The target is a putative restriction endonuclease from bacteria, possibly a single domain of it.

Target sequence: METVEETLSEYEIERKKPMPSLIHSIVQANLIFEIKLRYRTIYTVPSELNLALSDWDSVPDVCIYPKMEINVQQDVIAMTEPPLAVIEILSPTQSLQTLVDKAHKYFSLGVQSCWLVLPSLKNIYVFSDQENYEIYRESETLVDKKLNISFPLADVFK

Starting minibinder sequence: QLPTSDMTLSELEIEYAYLRFDYEFARLIEARGNSERARARARRARRRLQRLRGSHSSETIAEVERRYDRRRRRRADDDDQ

Predicted structure:
């Protein structure tokens, strides 16, 4: 009876590993609020959604999908359709290489935009593909041209 | 937003951190794709950082760099636990 408890827990281990810091949690909530305040009629913005894209498992902090209705008969534990955008909030001590590698992987699997959020620097990198990005500081307005999303960042890092 | 010689030490630390991180990030992207666009972006980021360094005394820049490296090191130690 060794297998189930030992092999099942990758998902549970990821969920048990360090909780997001207070700052991470605040910034994540503020981002979701700003997006939904303006775009909730055309986008669905799930957080902490398990993705299984071509057998690659991930749990991005925030996803952006086309607006969807809740379907209780087809609830999904692991989403196999790529989101339009993935938003990852960087721990200040995390490897940048890891985040860049994840962004490349998301784009290779059909994601259209990737946002890398750096709370310690109060800025956001918005990638439109594996190499092209724009940087937005706290005092600026974020623009994602692919998703036609724009909002000021002043309240995101408060 | 161009740094000037009248920046406070705190303001300089923030601008240095922004430019240093942008440069390091552009280098990582360059290493992955090695396209001319990525190389050009890395060169621009390097020049912005060099301009900031050149617009302040070498003693001030050295102190700012030490503070930046110490913060990076402390955070990396936290991540390794």
């Amino acid at each position: 009876m060794e297998t189930v408890e030992e092999t099942l827990s990758e998902y549970e281990i990821e969920r048990k590993k360090p909780m997001p810091s207070l700052i991470h949690s605040i910034v994540q909530a503020n981002l979701i609020f700003e997006i939904k305040l303006r775009y909730r009629t055309i986008y669905t913005v799930p957080s902490e959604l398990n993705l299984a894209l071509s057998d690659w498992d991930s749990v991005p902090d925030v996803c952006i999908y086309p607006k969807m209705e809740i379907n209780v008969q087809q609830d999904v534990i692991a989403m196999t359709e790529p989101p339009l955008a993935v938003i990852e909030i960087l721990s200040p001590t995390q490897s940048l290489q890891t985040l860049v590698d994840k962004a490349h992987k998301y784009f290779s699997l059909g994601v259209q935009s990737c946002w890398l959020v750096l709370p310690s620097l109060k800025n956001i990198y918005v990638f439109s593909d594996q190499e092209n990005y724009e940087i937005y500081r706290e005092s600026e307005t974020l623009v994602d041209k692919k998703l036609n999303i724009s909002f000021p960042l002043a309240d995101v890092f408060k | 937003q161009l740094p000037t010689s009248d920046m406070t030490l705190s303001e300089l630390e923030i601008e240095y951190a922004y430019l240093r991180f942008d440069y390091e990030f552009a280098r990582l992207i360059e290493a992955r794709g090695n396209s001319e666009r990525a190389r050009a972006r890395a060169r621009r980021a390097r020049r912005r950082l060099q301009r900031l360094r050149g617009s302040h005394s070498s003693e001030t820049i050295a102190e700012v760099e030490r503070r930046y490296d110490r913060r990076r090191r402390r955070r990396a130690d936290d991540d390794d636990q």

The structures and all effects on binding are a prediction model's estimates, presumably reasonable ones, and none has been measured.

## Candidate 1

Binder Phe25, in helix 1, rests on a hydrophobic target patch of Leu96, Val100, Leu116, Tyr125, Phe127 and Tyr133. What does Phe25→Val do?

Prediction: Predicted affinity falls sharply, and the model cannot place the binder reliably. In this setting, valine probably covers too little of the patch. The starting design remains the template for further mutations.

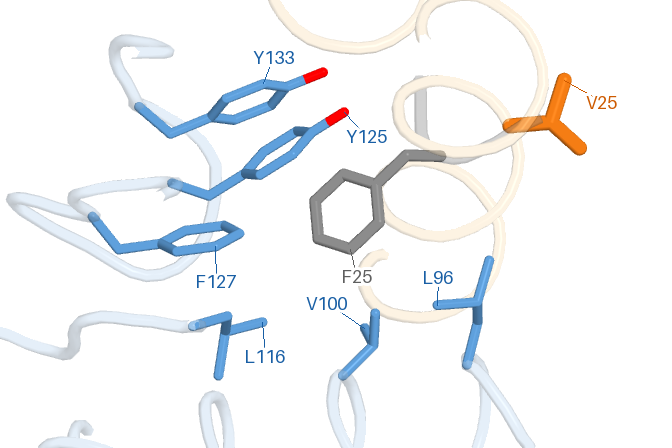
Phe25→Val overlaid on the template's pose near target Leu96 and Tyr125, with the old side chain gray, the new one orange and target residues blue. The close-ups each come from a single predicted structure, whose polar contacts are dashed; the description keeps to bonds found in a majority of the models.

## Candidate 2

How does Phe25→Leu fare against the same patch?

Prediction: The candidate is far less likely to bind, by the model, and has no dependable pose. Leucine is hydrophobic but may not reproduce the flat ring's fit.

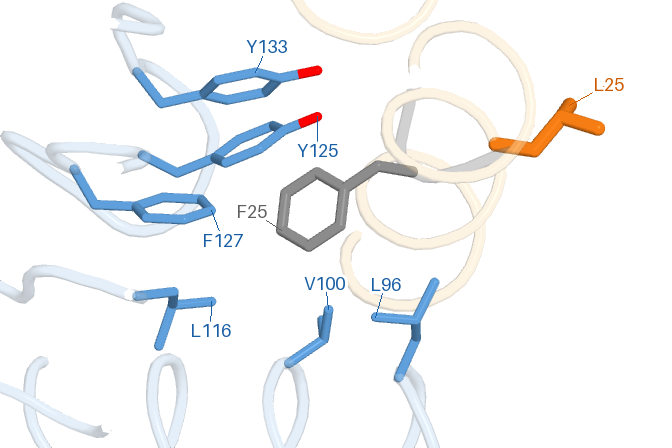
Phe25→Leu on the template's pose, near target Leu96, Val100 and Phe127.

## Candidate 3

Binder Arg75, in helix 3, lies against Thr93 in a target loop. What follows from Arg75→Val?

Prediction: Predicted affinity falls steeply, leaving the placement uncertain. A short, branched side chain may not reach the loop.

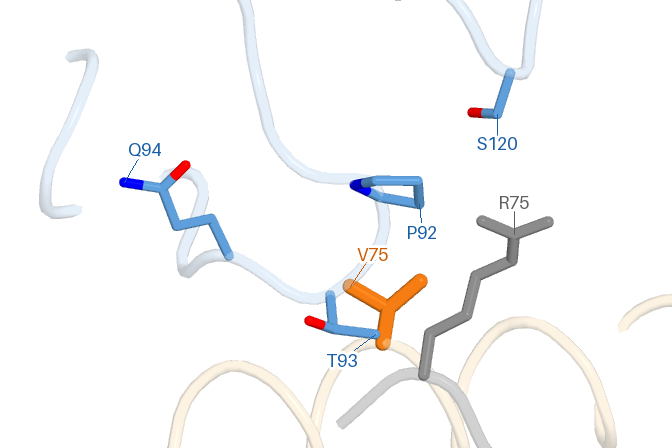
Arg75→Val on the template's pose, near target Pro92, Thr93 and Gln94.

## Candidate 4

Binder Arg32, in helix 1, contacts Val100 and His104 on a target helix and forms a salt bridge with Asp101. What about Arg32→Pro?

Prediction: By the model, binding is less likely. Pro32 only grazes His104. Losing the salt bridge and packing probably matters, and proline can also distort a helix.

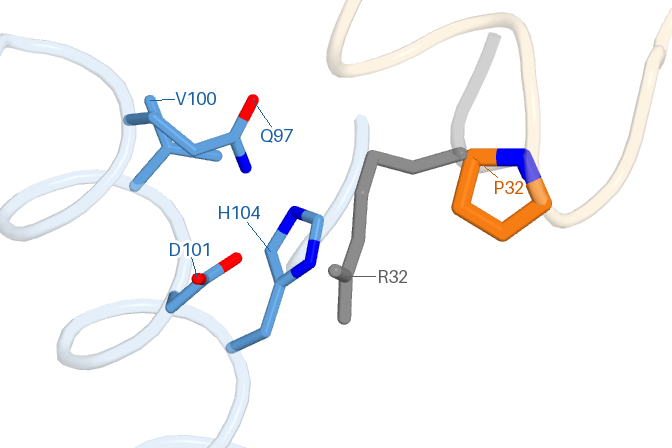
Arg32→Pro beside target Val100, Asp101 and His104.

## Candidate 5

How does Arg75→His affect the binder where it meets target Thr93?

Prediction: The result is a large fall in predicted affinity, with no trustworthy pose. Histidine is polar, but it may lack the reach or charge that arginine supplies.

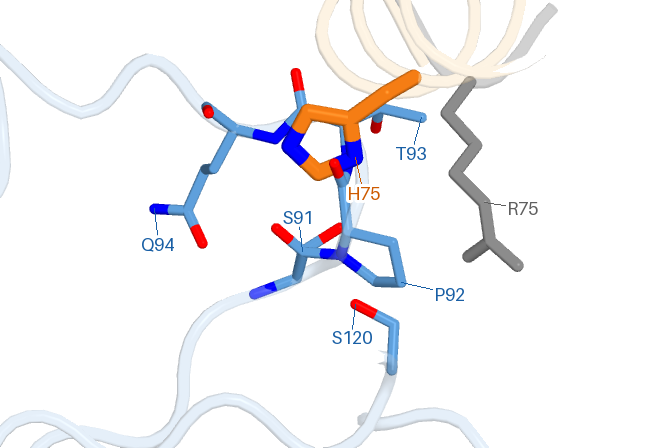
Arg75→His on the template's pose, near target Pro92, Thr93 and Gln94.

## Candidate 6

Binder Asn34, in the loop after helix 1, just brushes target Glu131. What does Asn34→Lys bring?

Prediction: The model finds binding much less likely and settles on no clear arrangement. So faint an original contact does not explain the loss.

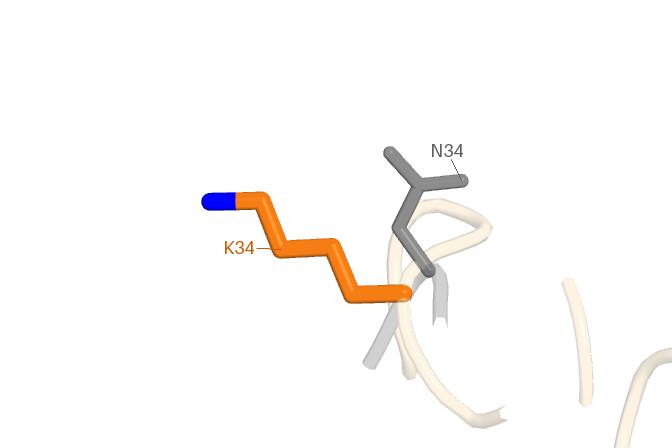
Asn34→Lys on the template's pose, with no target residue near enough to draw.

## Candidate 7

Binder Phe25 covers the hydrophobic patch, while Arg32 pairs with target Asp101. What comes of Phe25→Ile/Arg32→Tyr?

Prediction: Predicted affinity falls a long way, and the pose is unreliable. The ring and the salt bridge go together, so neither mutation alone can be blamed.

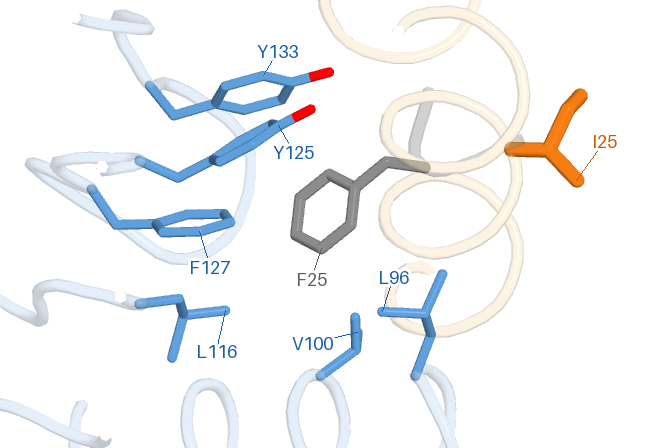
The Phe25→Ile mutation on the template's pose, near target Leu96, Val100 and Tyr133.

## Candidate 8

Binder Ile29, in helix 1, sits against target Phe127 and Glu131. What is the effect of Ile29→Met?

Prediction: Binding becomes far less likely, by the model, which cannot dock the candidate with confidence. This spot may prefer a compact, branched side chain to a long, flexible one.

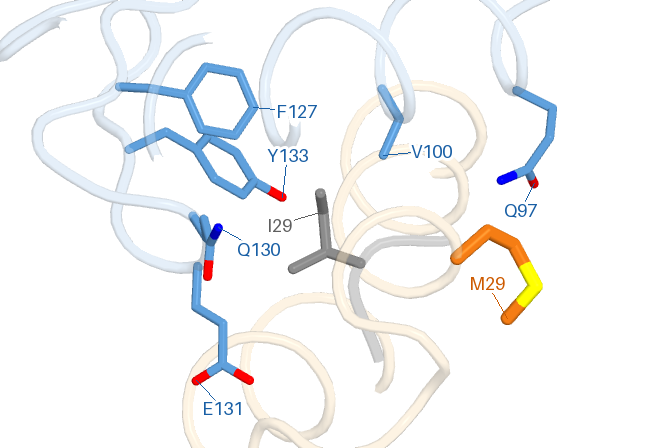
Ile29→Met on the template's pose, near target Phe127 and Glu131.

## Candidate 9

Binder Glu15, in helix 1, forms a salt bridge with Arg137 on a target strand. How does Glu15→Asp compare?

Prediction: Predicted affinity falls heavily, and no firm pose emerges. Aspartate keeps the charge but is one carbon shorter, perhaps too short to pair well.

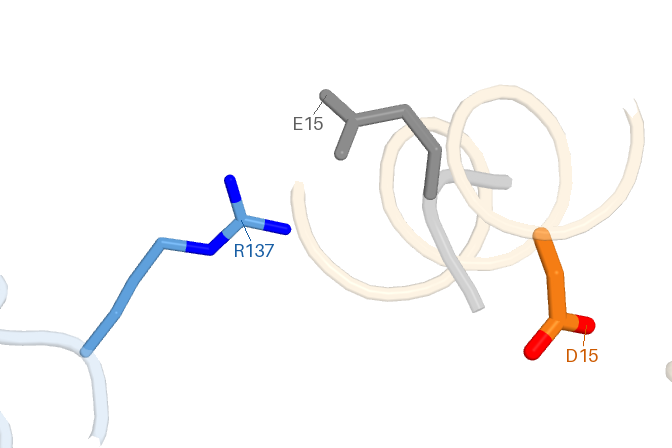
Glu15→Asp on the template's pose, near target Arg137.

## Candidate 10

Binder Asp22, in helix 1, lightly touches target Tyr125, Tyr133 and Ile135. What happens with Asp22→Ala?

Prediction: Predicted affinity rises, and this candidate becomes the template. Ala22 touches the same residues just as lightly. The gain may come from removing a charge beside a largely nonpolar surface, or from alanine's preference for helices.

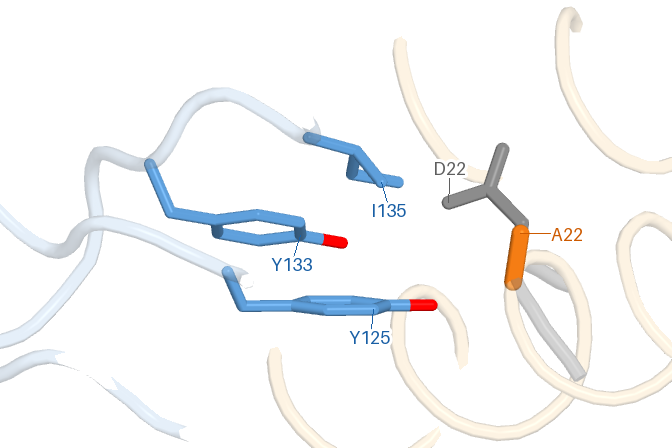
Asp22→Ala beside target Tyr125, Tyr133 and Ile135.

## Candidate 11

Binder Phe25 still covers the patch, and Arg32 contacts target Val100, pairs with Asp101 and hydrogen-bonds to His104. What does Phe25→Leu/Arg32→Ser do?

Prediction: This pair is much less likely to bind, by the model, and its position is unresolved. Shrinking both residues probably gives up too much contact, though their shares cannot be separated.

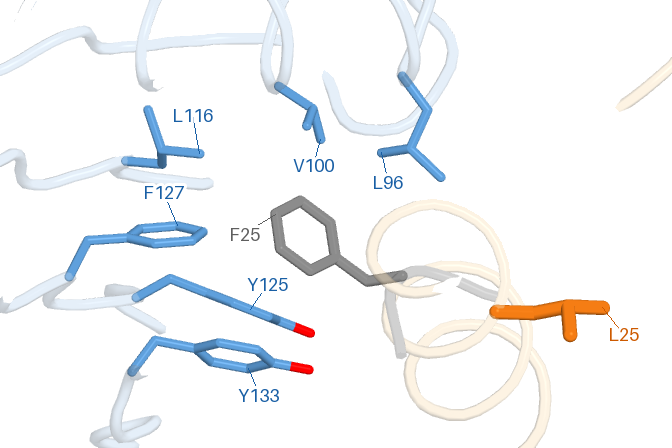
The Phe25→Leu mutation on the template's pose, near target Leu96, Val100 and Tyr125.

## Candidate 12

Phe25→Tyr adds a hydroxyl to the binder's ring on the hydrophobic patch. How does the model respond?

Prediction: Predicted affinity falls markedly, with no reliable placement. The hydroxyl may crowd the patch or be buried without a partner.

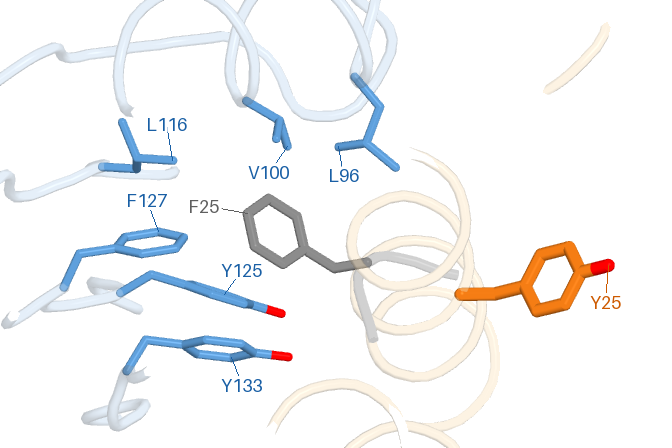
Phe25→Tyr on the template's pose, near target Leu116, Tyr125 and Phe127.

## Candidate 13

Binder Ser35, in the loop, hydrogen-bonds to target Glu131. Binder Arg41, in helix 2, lies against target Tyr133 and hydrogen-bonds to its backbone. What follows from Ser35→Arg/Arg41→Met?

Prediction: The model rates binding far less likely. Arg35 finds no lasting partner, while Met41 rests against Tyr133 and Ile135. That packing apparently cannot replace the lost hydrogen bonds, although neither mutation is tested alone.

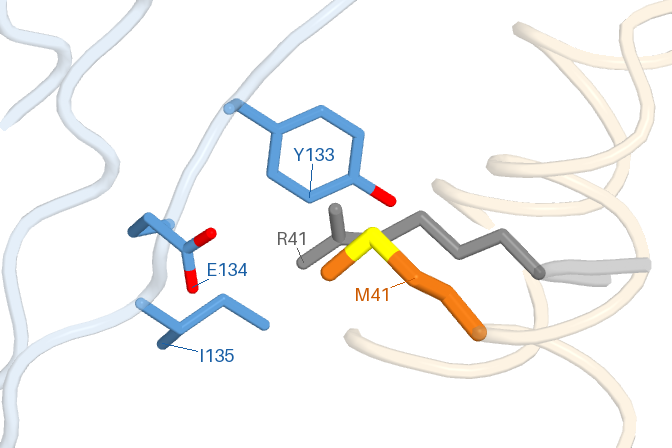
The Arg41→Met mutation beside target Tyr133, Glu134 and Ile135.

## Candidate 14

Binder Ala22 skims target Tyr125, Tyr133 and Ile135, and Arg75 now both touches and hydrogen-bonds to target Thr93. What about Ala22→Phe/Arg75→Gln?

Prediction: Predicted affinity falls a great deal, and the pose is in doubt. A ring may not fit at position 22, glutamine may be a poor substitute for arginine, or both.

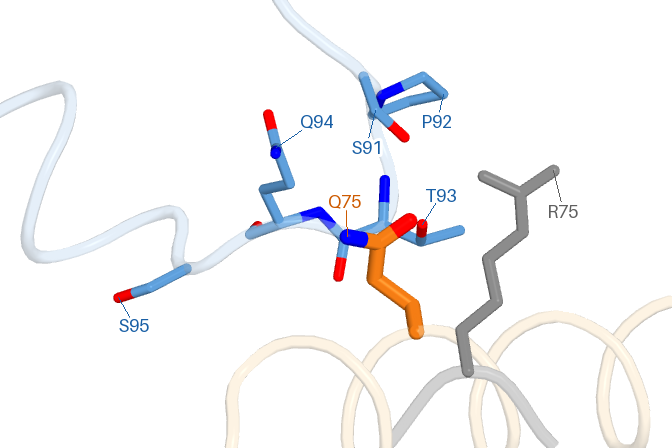
The Arg75→Gln mutation on the template's pose, near target Thr93, Gln94 and Ser95.

## Candidate 15

Binder Phe25 spans the hydrophobic patch, and Arg32 meets target Val100, Asp101 and His104. How does Phe25→Val/Arg32→Tyr fare?

Prediction: The candidate is more likely to bind, by the model, and both mutations join the template. Val25 keeps contact with Leu96, Tyr125 and Tyr133. Tyr32 lies along Val100, Asp101 and His104 and hydrogen-bonds to Asp101. Binder Arg37 loses its packing against target Asn132.

Val25 alone and Ile25 with Tyr32 both lowered predicted affinity sharply, but those candidates still had Asp22. The gain therefore seems to depend on the combination, with the ring at 32 perhaps compensating for a smaller residue at 25, and Ala22 possibly helping.

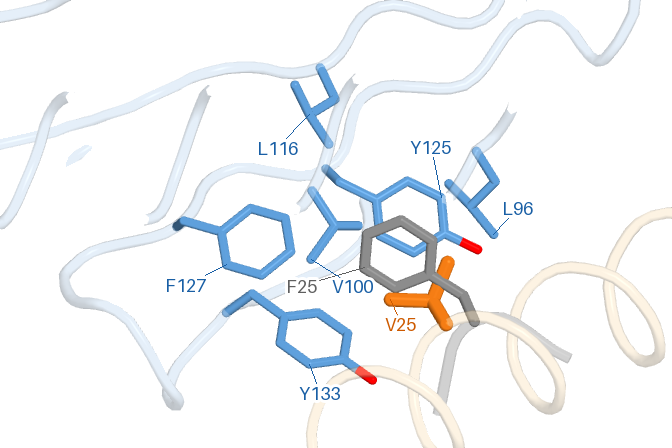
The Phe25→Val mutation beside target Leu96, Tyr125 and Tyr133.

## Candidate 16

Binder Tyr18, in helix 1, leans on target Arg137. What does Tyr18→Arg bring?

Prediction: Predicted affinity is about the same, so Tyr18 stays. Arg18 contacts Leu121 and Arg137 and hydrogen-bonds to the Leu121 backbone. Repulsion from the nearby positive charge of Arg137 may cancel that gain.

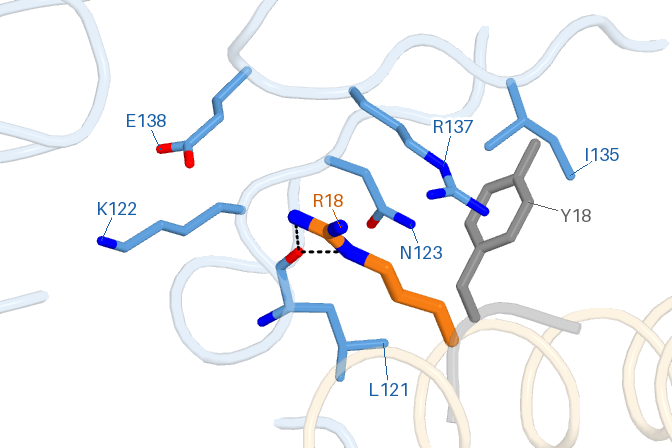
Tyr18→Arg beside target Leu121 and Arg137.

## Candidate 17

Binder Phe21, in helix 1, contacts target Leu90, Leu96, Leu118, Leu121 and Tyr125. What is the effect of Phe21→Asp?

Prediction: Predicted affinity rises, making this the new template. Asp21 touches only Leu96 and Leu118. Elsewhere, binder Ala17, Val25 and Arg75 gain contacts with target Leu121, Val100 and Leu90, respectively, while binder Leu28 loses Leu96 and Tyr32 loses Val100.

A charge among leucines is normally costly, and its own contacts do not explain the gain. Removing the bulky ring may let the binder settle differently.

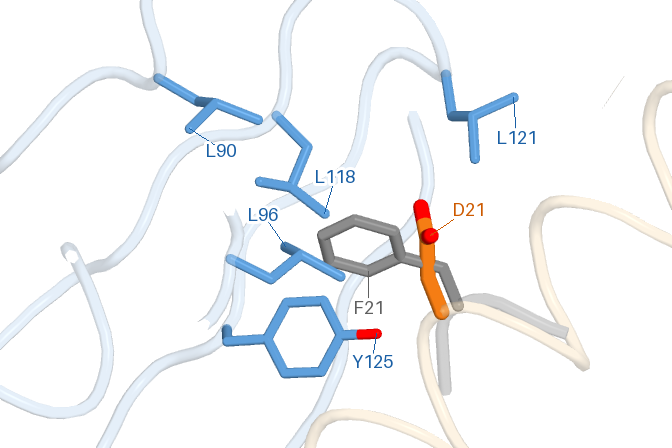
Phe21→Asp beside target Leu96, Leu118 and Leu121.

## Candidate 18

In helix 1, binder Leu28 meets target Gln97 and Val100, and Ile29 meets target Phe127 and Glu131. What comes of Leu28→Tyr/Ile29→Val?

Prediction: The model sees little change in the likelihood of binding, and the template stands. Tyr28 additionally reaches Leu96, while Val29 keeps isoleucine's partners. Both may be tolerated, or their effects may offset each other.

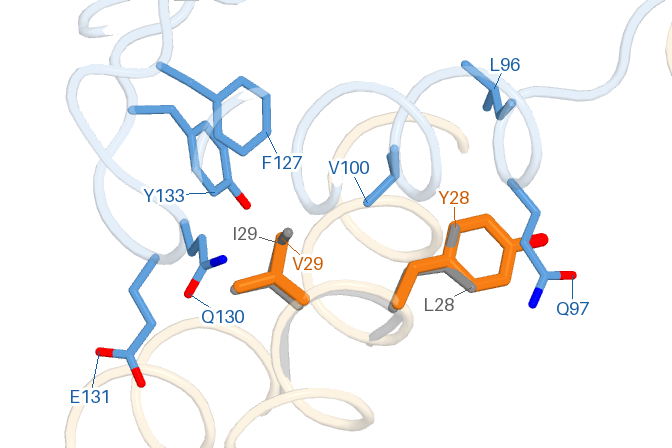
Leu28→Tyr/Ile29→Val beside target Leu96, Gln97, Val100, Phe127 and Glu131.

## Candidate 19

Binder Arg72, in helix 3, makes glancing contact with target Leu96. How does Arg72→Phe compare?

Prediction: Predicted affinity holds roughly steady, and Arg72 is kept. Phe72 rests on Leu121, but binder Arg75 loses its packing with target Leu90 and Gln94, and binder Asp78 with target Thr93. The new contact probably just balances these losses.

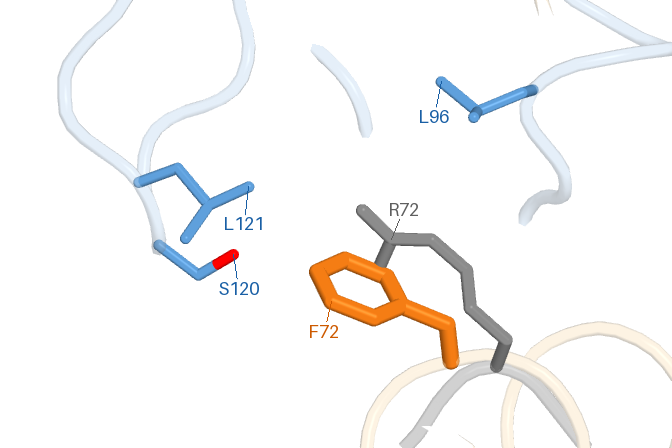
Arg72→Phe beside target Leu96, Ser120 and Leu121.

## What the predictions favor

The best design is candidate 17, carrying Phe21→Asp/Asp22→Ala/Phe25→Val/Arg32→Tyr. By the model, it is far more likely to bind than the starting design, and its interface is predicted with confidence.

Final minibinder sequence: QLPTSDMTLSELEIEYAYLRDAYEVARLIEAYGNSERARARARRARRRLQRLRGSHSSETIAEVERRYDRRRRRRADDDDQ

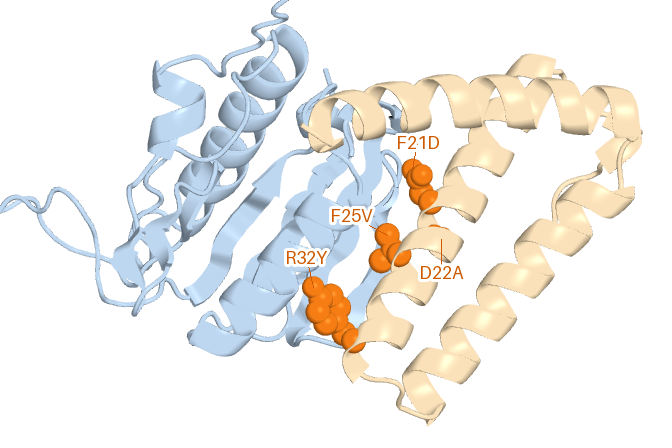
The final complex, with the target pale blue, the binder pale orange and the side chains that differ from the start as orange spheres.

Binder helix 1 carries the core of the interface. The predictions favor nonpolar side chains at 25, 28 and 29, facing target Leu96, Val100, Tyr125, Phe127 and Tyr133, with a compact, branched residue at 29. Position 22 suits alanine, whose backbone hydrogen-bonds to target Tyr125 in the final model. Positions 25 and 32 are best chosen together: phenylalanine with arginine or, better in the Ala22 background, valine with a tyrosine that hydrogen-bonds to target Asp101. In that setting aspartate is preferred to phenylalanine at 21, so more hydrophobic bulk is not always favored.

Around this core, the model favors keeping the binder's polar contacts: Glu15 reaching target Arg137, Ser35 bonding to Glu131, and Arg41 bonding to the Tyr133 backbone, though the last two were only changed together. Binder Asn34 is also worth keeping, as is the long Arg75 beside target Leu90 and Gln94. Positions 18 and 72 appear more tolerant.

The predictions argue against shortening Glu15 or Arg75, replacing Phe25 on its own, and placing methionine at 29, proline at 32 or lysine at 34.